The site in this talk poses a mixed chemical problem. Much of it is greasy and aromatic, which favors burying carbon-rich side chains, but arginines sit among those rings, and a strand offers its backbone to anything that can hydrogen-bond alongside it. A binder has to satisfy all three at once. The target is a PD-(D/E)XK endonuclease-like domain-containing protein from a Gammaproteobacteria bacterium, possibly one domain of a longer chain. The binder is a nanobody, a single antibody domain that makes contact mainly through three loops, CDR1, CDR2 and CDR3. Everything here was computed, the complexes and the binding outcomes alike, and nothing was measured at the bench.

The target sequence: MRSVVIDRCFVDEAGTRWVIDYKTSRHEGGSLESFLEQEMQRYQGQLAGYVALGRALGPQPVRAALYFPLLGAFRELS

The starting nanobody: QVQLQESGGGLVQPGGSLRLSCAASGTTISTNAMGWYRQAPGKERELVASIFPGVFIDYAESVEGRFTISRDNVKNTLYLQMNSLKPEDTAMYYCRDLQTMSWGQGTQVTVSS

This is the structural model for those sequences.
Amino acid sequence: MRSVVIDRCFVDEAGTRWVIDYKTSRHEGGSLESFLEQEMQRYQGQLAGYVALGRALGPQPVRAALYFPLLGAFRELS
Amino acid sequence: QVQLQESGGGLVQPGGSLRLSCAASGTTISTNAMGWYRQAPGKERELVASIFPGVFIDYAESVEGRFTISRDNVKNTLYLQMNSLKPEDTAMYYCRDLQTMSWGQGTQVTVSS
Repeated sequence: MRSVVIDRCFVDEAGTRWVIDYKTSRHEGGSLESFLEQEMQRYQGQLAGYVALGRALGPQPVRAALYFPLLGAFRELS
Repeated sequence: QVQLQESGGGLVQPGGSLRLSCAASGTTISTNAMGWYRQAPGKERELVASIFPGVFIDYAESVEGRFTISRDNVKNTLYLQMNSLKPEDTAMYYCRDLQTMSWGQGTQVTVSS
């Protein structure tokens, strides 16, 4: 399995800055829920870094998420 | 409980247009990442279009410029406007809530001369 990271960063109409990290994972062993939990743990530090950078740029709320287009899943960092 | 109900599919000639609708209950379309997927016989489901919180939109390369995803927050409904339809667009089309991972039942689109 190969993963490709594609970042999207934008500000929505409400003024929230989104940072979305694309993951192209195609296959998982075991449950999809368990796989997504592991991926969130794996990239938590990277996403937290993006949130911290976004907050340093201004007062806008910053939200970050992983998006898995091939799995049809979107998981926000809480 | 999330429920997604697609409608608007049908038989259409090449070059024609259809608008698909996905009525949602148990979830709020405006706050969730949503997507349209399609599956042709013998193939895997593939992404057609996604719309994220904050109106960011992503399209599969094969439909960009021809299809438009949108939503109506008052009606809690997701749409897919499909223009310039081609035979290769023939598939069952599914609405998906990308956060709850819920699927609709699908609506058939058939593009045939």

Residues are numbered sequentially along each chain, not by an antibody scheme. In the starting model, F52 and P53 of the nanobody's CDR2 covered target aromatics including W18 and F74, while F56 lay against target R8 and F10. In CDR3, L98 ran beside the target strand, and M101 reached the helix residues L32 and L36. Each variant below was compared with the best design up to that point, the template.

The first variant was L98H, in CDR3, and it was predicted to bind more weakly. L98 had touched target Y67, G72 and A73 and shared a backbone hydrogen bond with target F74. H98 kept every one of those contacts in the model, so they don't explain the loss. The template stayed as it was.

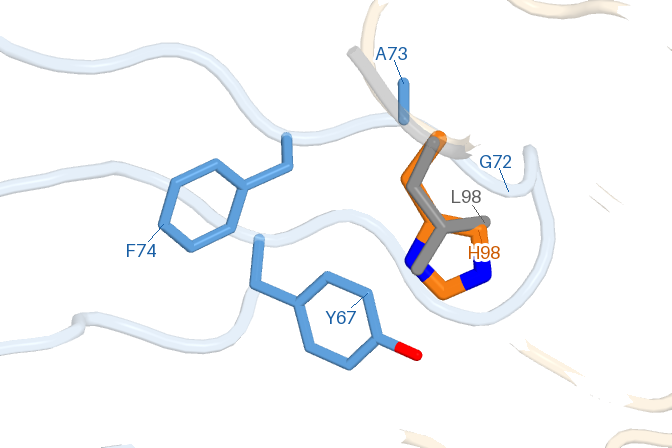
L98H in CDR3, with target residues Y67, G72, A73 and F74; the old side chain is gray, the new one orange and the target blue. Each close-up shows one of several predicted models, with close polar atoms joined by dashes; the discussion ignores those that don't recur across predictions.

Next came F56Y, in CDR2, predicted to be neutral. F56 had rested on target R8 and F10. Y56 did the same and added a hydrogen bond to R8. The two side chains share an aromatic ring, which may be why so little changed: the extra polar contact brought no visible benefit. F56 was kept.

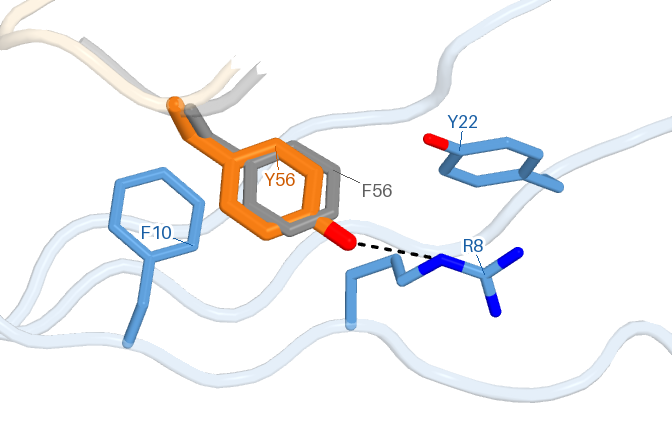
F56Y in CDR2, with target residues R8, F10 and Y22.

The third variant changed two loops together, F56T+L98D, and was predicted to be strongly deleterious. The model could not place either new side chain with confidence, so there are no new contacts to read. What was at stake is clear enough: F56 against target R8 and F10, and L98 against target Y67, G72 and A73. Both mutations swapped a large greasy side chain for a smaller polar one, a plausible cause, but the pair can't be split into separate effects. The template was again unchanged.

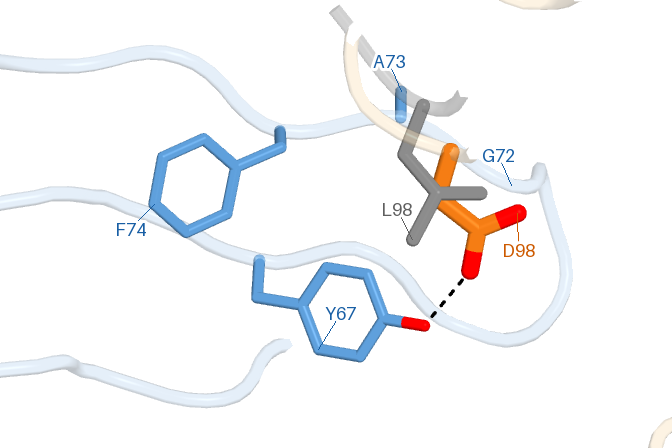
L98D in CDR3, with target residues Y67, G72, A73 and F74.

V55G, in CDR2, was predicted to be beneficial, and it became the new template. Yet neither V55 nor G55 made a lasting contact with the target. The differences lay elsewhere in the nanobody: framework residue Y37 gained a hydrogen bond to the backbone of target G72, while L98 lost its contact with target Y67. Glycine makes a chain more flexible, so the loop may have settled differently, but the contacts alone don't settle the matter.

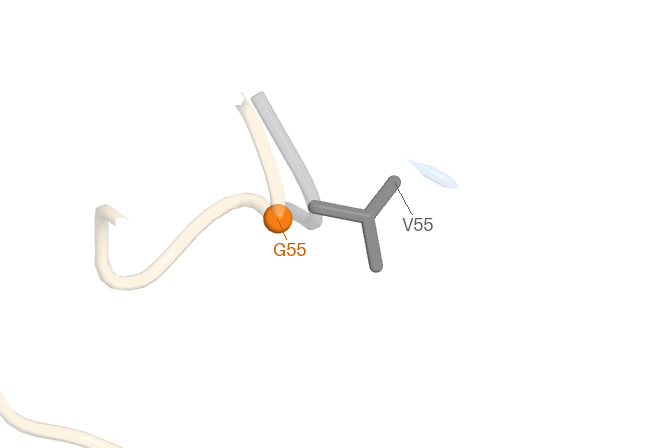
V55G in CDR2, where no target residue is close enough to be drawn.

On that template, M101F in CDR3 was less likely to bind, by the model. M101 had touched target L32, L36 and R75. F101 held on to all three and added E33 and A73, also on the target. More contacts, then, but a weaker prediction. The bulk of a rigid ring may have cost more than the extra contacts returned. M101 stayed.

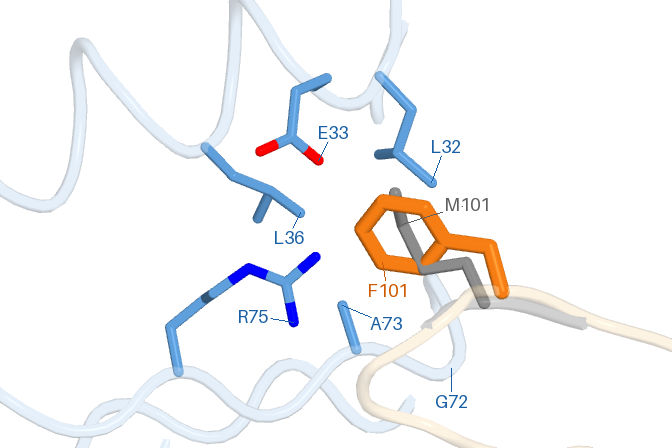
M101F in CDR3, with target residues L32, E33, L36, G72, A73 and R75.

L98I returned to the CDR3 position beside the strand, and the modelled interface deteriorated badly. In the template, L98 touched target G72 and A73, and its backbone bonded with both F74 and R75 of the target. For I98 the model gave no reliable placement. Leucine and isoleucine match in size and greasiness, so the difference probably lies in shape: isoleucine branches closer to the backbone. L98 remained in the template.

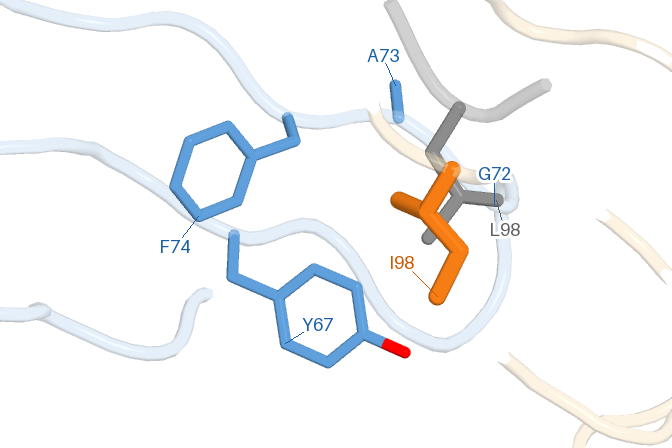
L98I in CDR3, with target residues Y67, G72, A73 and F74.

Then two CDR3 mutations came together, L98Q+M101L, and this variant was predicted to bind more tightly. It became the template. Q98 still touched target G72 and A73 and kept the backbone bond with target F74, though the one to R75 was gone. L101 kept target L32 and L36, and exchanged R75 for A73. Leucine is a purely greasy side chain, a reasonable match for two target leucines. Still, the mutations were never tested apart, so neither can claim the gain.

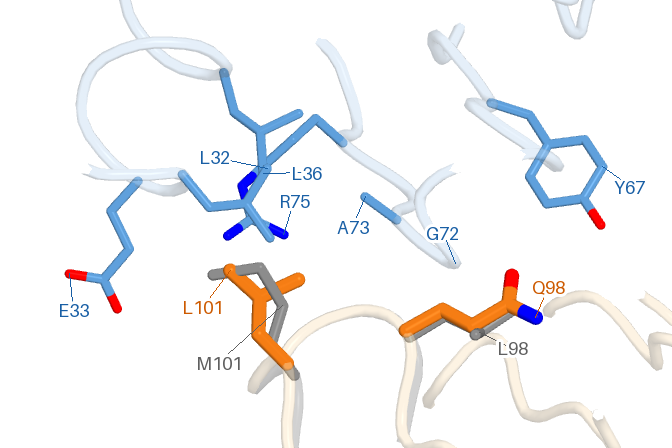
L98Q and M101L in CDR3, with target residues L32, E33, L36, Y67, G72, A73 and R75.

I57P+Q99N paired a CDR2 mutation with one in CDR3. By the model it was more likely to bind, and it was carried forward as the template. Residue 57 had no lasting target contact before or after. N99 lost the old side chain's contact with target F74 but kept its backbone hydrogen bond to target R75. Meanwhile, in CDR2, F52 picked up target F10, and D58 formed a salt bridge with target R8. That pairing of opposite charges may have helped, but which mutation brought it about is unknown.

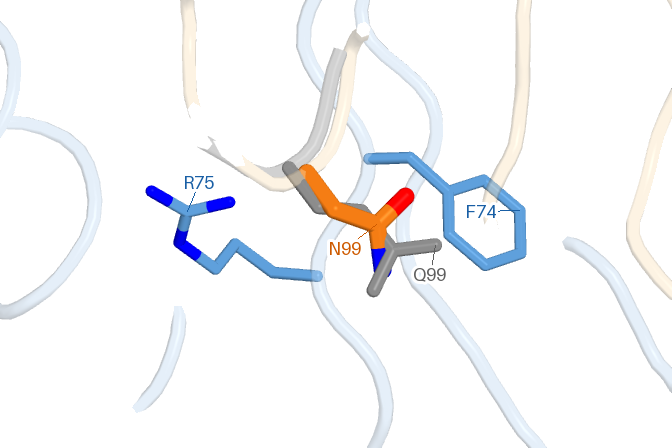
Q99N in CDR3, with target residues F74 and R75.

F52I+D58G removed two CDR2 side chains with wide contacts, and it was predicted to bind far more weakly. F52 had covered target F10, I20, Y22, Y67 and F74; I52 kept only F10 and Y67. G58 lost everything D58 had offered, namely the salt bridge with target R8 and the hydrogen bond to target Y22. New contacts from Q98 to target Y67 did not make up for it. Losing an aromatic ring and a negative charge together is a likely reason, though their shares can't be separated. Both residues were retained.

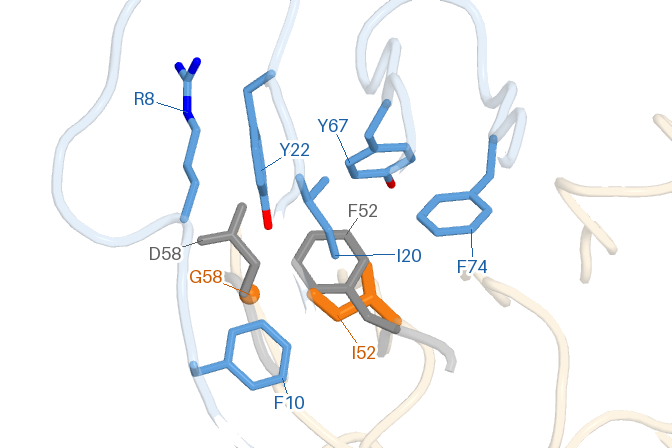
F52I and D58G in CDR2, with target residues R8, F10, I20, Y22, Y67 and F74.

F56L+R96M was predicted to be deleterious. L56 still touched target R8 and F10, as F56 had. R96, in CDR3, had hydrogen-bonded to the backbone of target L71 and G72; M96 merely touched G72. Methionine has no charge and can't replace those bonds, which probably hurt, although F52 also lost target F10 and the F56L change came along with it. The template did not move.

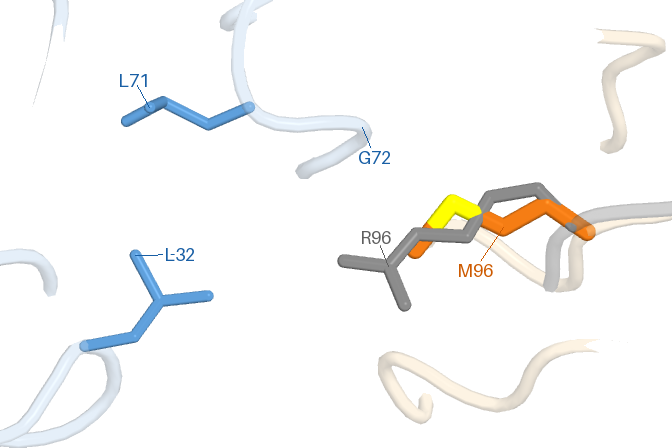
R96M in CDR3, with target residues L32, L71 and G72.

With A33L+F56G, the modelled interface deteriorated. L33, in CDR1, reached target Y67 as well as the F74 that A33 already touched. G56 kept only a marginal contact with target R8 and lost F10. Around them, S50 gave up its hydrogen bond to target Y67, and P53 its contact with target F74. Glycine has no side chain to cover anything, so the bare spot at 56 may have contributed, alongside whatever the larger L33 disturbed. A33 and F56 were kept.

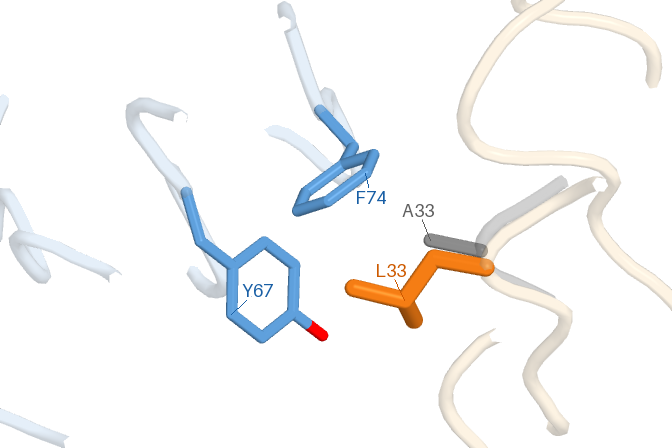
A33L in CDR1, with target residues Y67 and F74.

S50F+N99I made two positions greasier, and it was predicted to be strongly deleterious. S50, in CDR2, had hydrogen-bonded to target Y67; F50 lay against Y67 and F74 instead. I99 gained target F74 and kept its backbone bond to R75. D58, however, lost its contact with the ring of target Y22. Extra greasy contact evidently wasn't enough here, and a bulky ring in place of a small serine may have been part of the trouble. The template stood.

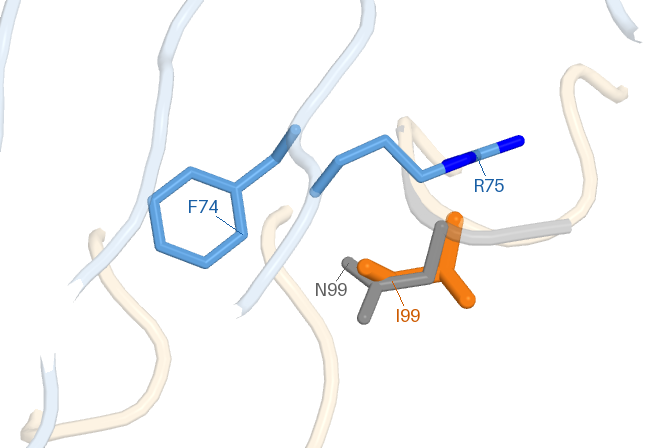
N99I in CDR3, with target residues F74 and R75.

S50K+F52S, both in CDR2, was far less likely to bind, by the model. K50 hydrogen-bonded to target Y22 and touched Y67. S52 kept only target F10, where F52 had also covered I20, Y22, Y67 and F74. Framework residue Y37 lost its contacts with target G72 as well. A small polar serine can't cover a cluster of aromatics, which is the likelier part of the explanation, though K50 may share the blame. Neither mutation was carried forward.

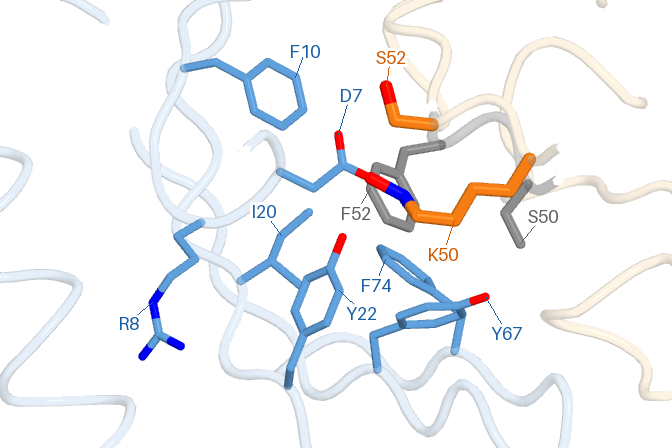
S50K and F52S in CDR2, with target residues D7, R8, F10, I20, Y22, Y67 and F74.

P53D+F56W was predicted to bind more weakly. D53 formed a salt bridge with target R63 and stayed on W18, but lost target F74. W56 kept target F10 and let go of R8. So a new charge pair did not rescue the variant; perhaps a charged side chain suits this aromatic surface less well than proline. The larger ring at 56 changed at the same time, so the cause stays open. P53 and F56 remained.

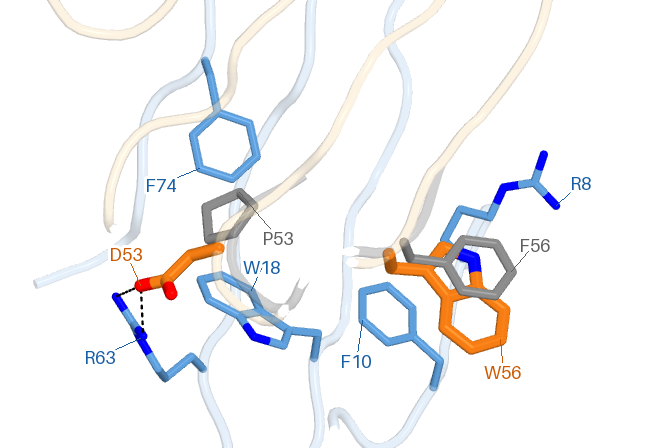
P53D and F56W in CDR2, with target residues R8, F10, W18, R63 and F74.

L101Y, alone in CDR3, was predicted to be deleterious. Y101 kept all of L101's contacts, target L32, L36 and A73, and added a hydrogen bond to target R75. In exchange, N99 lost its backbone bond to that same arginine. As with F101 earlier, an aromatic ring may simply be too bulky here. L101 stayed.

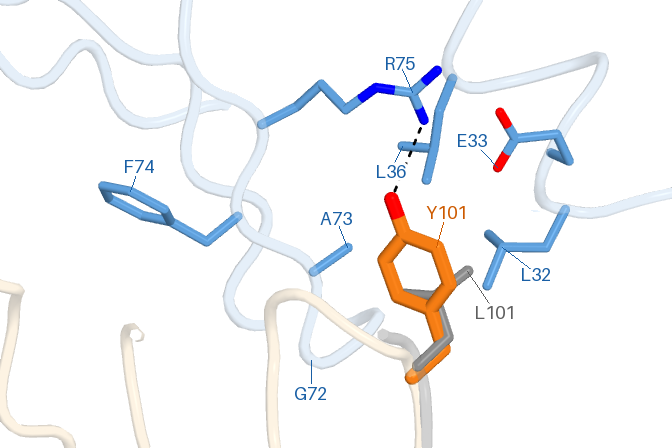
L101Y in CDR3, with target residues L32, E33, L36, G72, A73, F74 and R75.

A33D+Q98M was predicted to be strongly deleterious. M98 actually gained contacts, adding target Y67 and a backbone bond to R75 while keeping G72, A73 and F74. D33 still touched target F74, but P53 no longer did. Placing a negative charge against an aromatic, greasy surface is a plausible cost, though M98 can't be cleared. The template was left as it was.

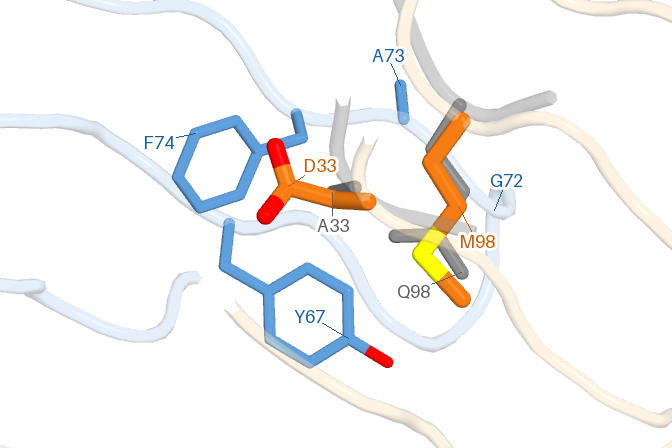
A33D in CDR1 and Q98M in CDR3, with target residues Y67, G72, A73 and F74.

The best design overall was therefore the one reached with I57P+Q99N, which also carried V55G and L98Q+M101L. It was predicted to bind far more tightly than the starting nanobody, and its modelled interface was a confident one.

The final nanobody: QVQLQESGGGLVQPGGSLRLSCAASGTTISTNAMGWYRQAPGKERELVASIFPGGFPDYAESVEGRFTISRDNVKNTLYLQMNSLKPEDTAMYYCRDQNTLSWGQGTQVTVSS

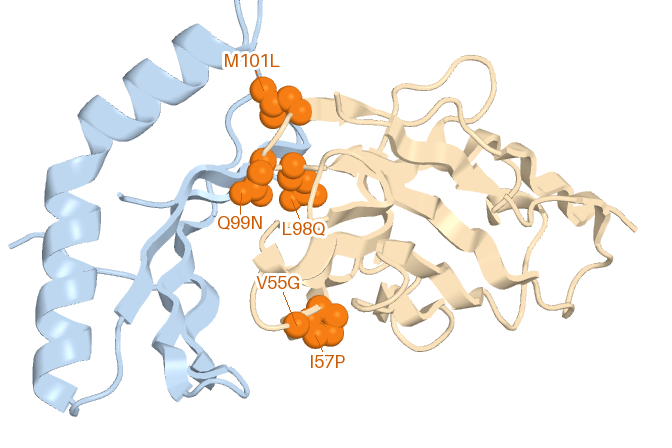
The whole final complex, target pale blue and nanobody pale orange, with the side chains that differ from the start as orange spheres.

So what does this target want from a binder, as far as the predictions go? They favor a broad aromatic side chain at 52, over target F10, I20, Y22, Y67 and F74; both variants that lost it fell far, though each carried a second mutation. At 56 they favor a phenylalanine or tyrosine ring against target R8 and F10. Threonine, leucine, glycine and tryptophan all appeared in weaker variants, always with a partner. Proline at 53, over target W18 and F74, looks better than aspartate, with the same caution.

Polar groups matter at particular places. D58 pairs with target R8 and bonds to Y22, and R96 holds the backbone of target L71 and G72; both seem worth keeping, though each was replaced only in a pair. Small residues look safest at 33 and 50, since the larger or charged replacements there all came in losing pairs.

In CDR3, position 98 is touchy. Histidine and isoleucine each did worse alone, while glutamine did well together with M101L, and no simple rule of polarity covers that. At 101 the predictions favor a flexible, greasy side chain facing target L32 and L36, and both aromatic rings tried there alone were worse. Asparagine at 99 came with a gain, but alongside I57P. And V55G, which helped alone without touching the target, is a reminder that the loop itself matters.

The thing to avoid is counting contacts. Several variants gained them and were still predicted to bind more weakly.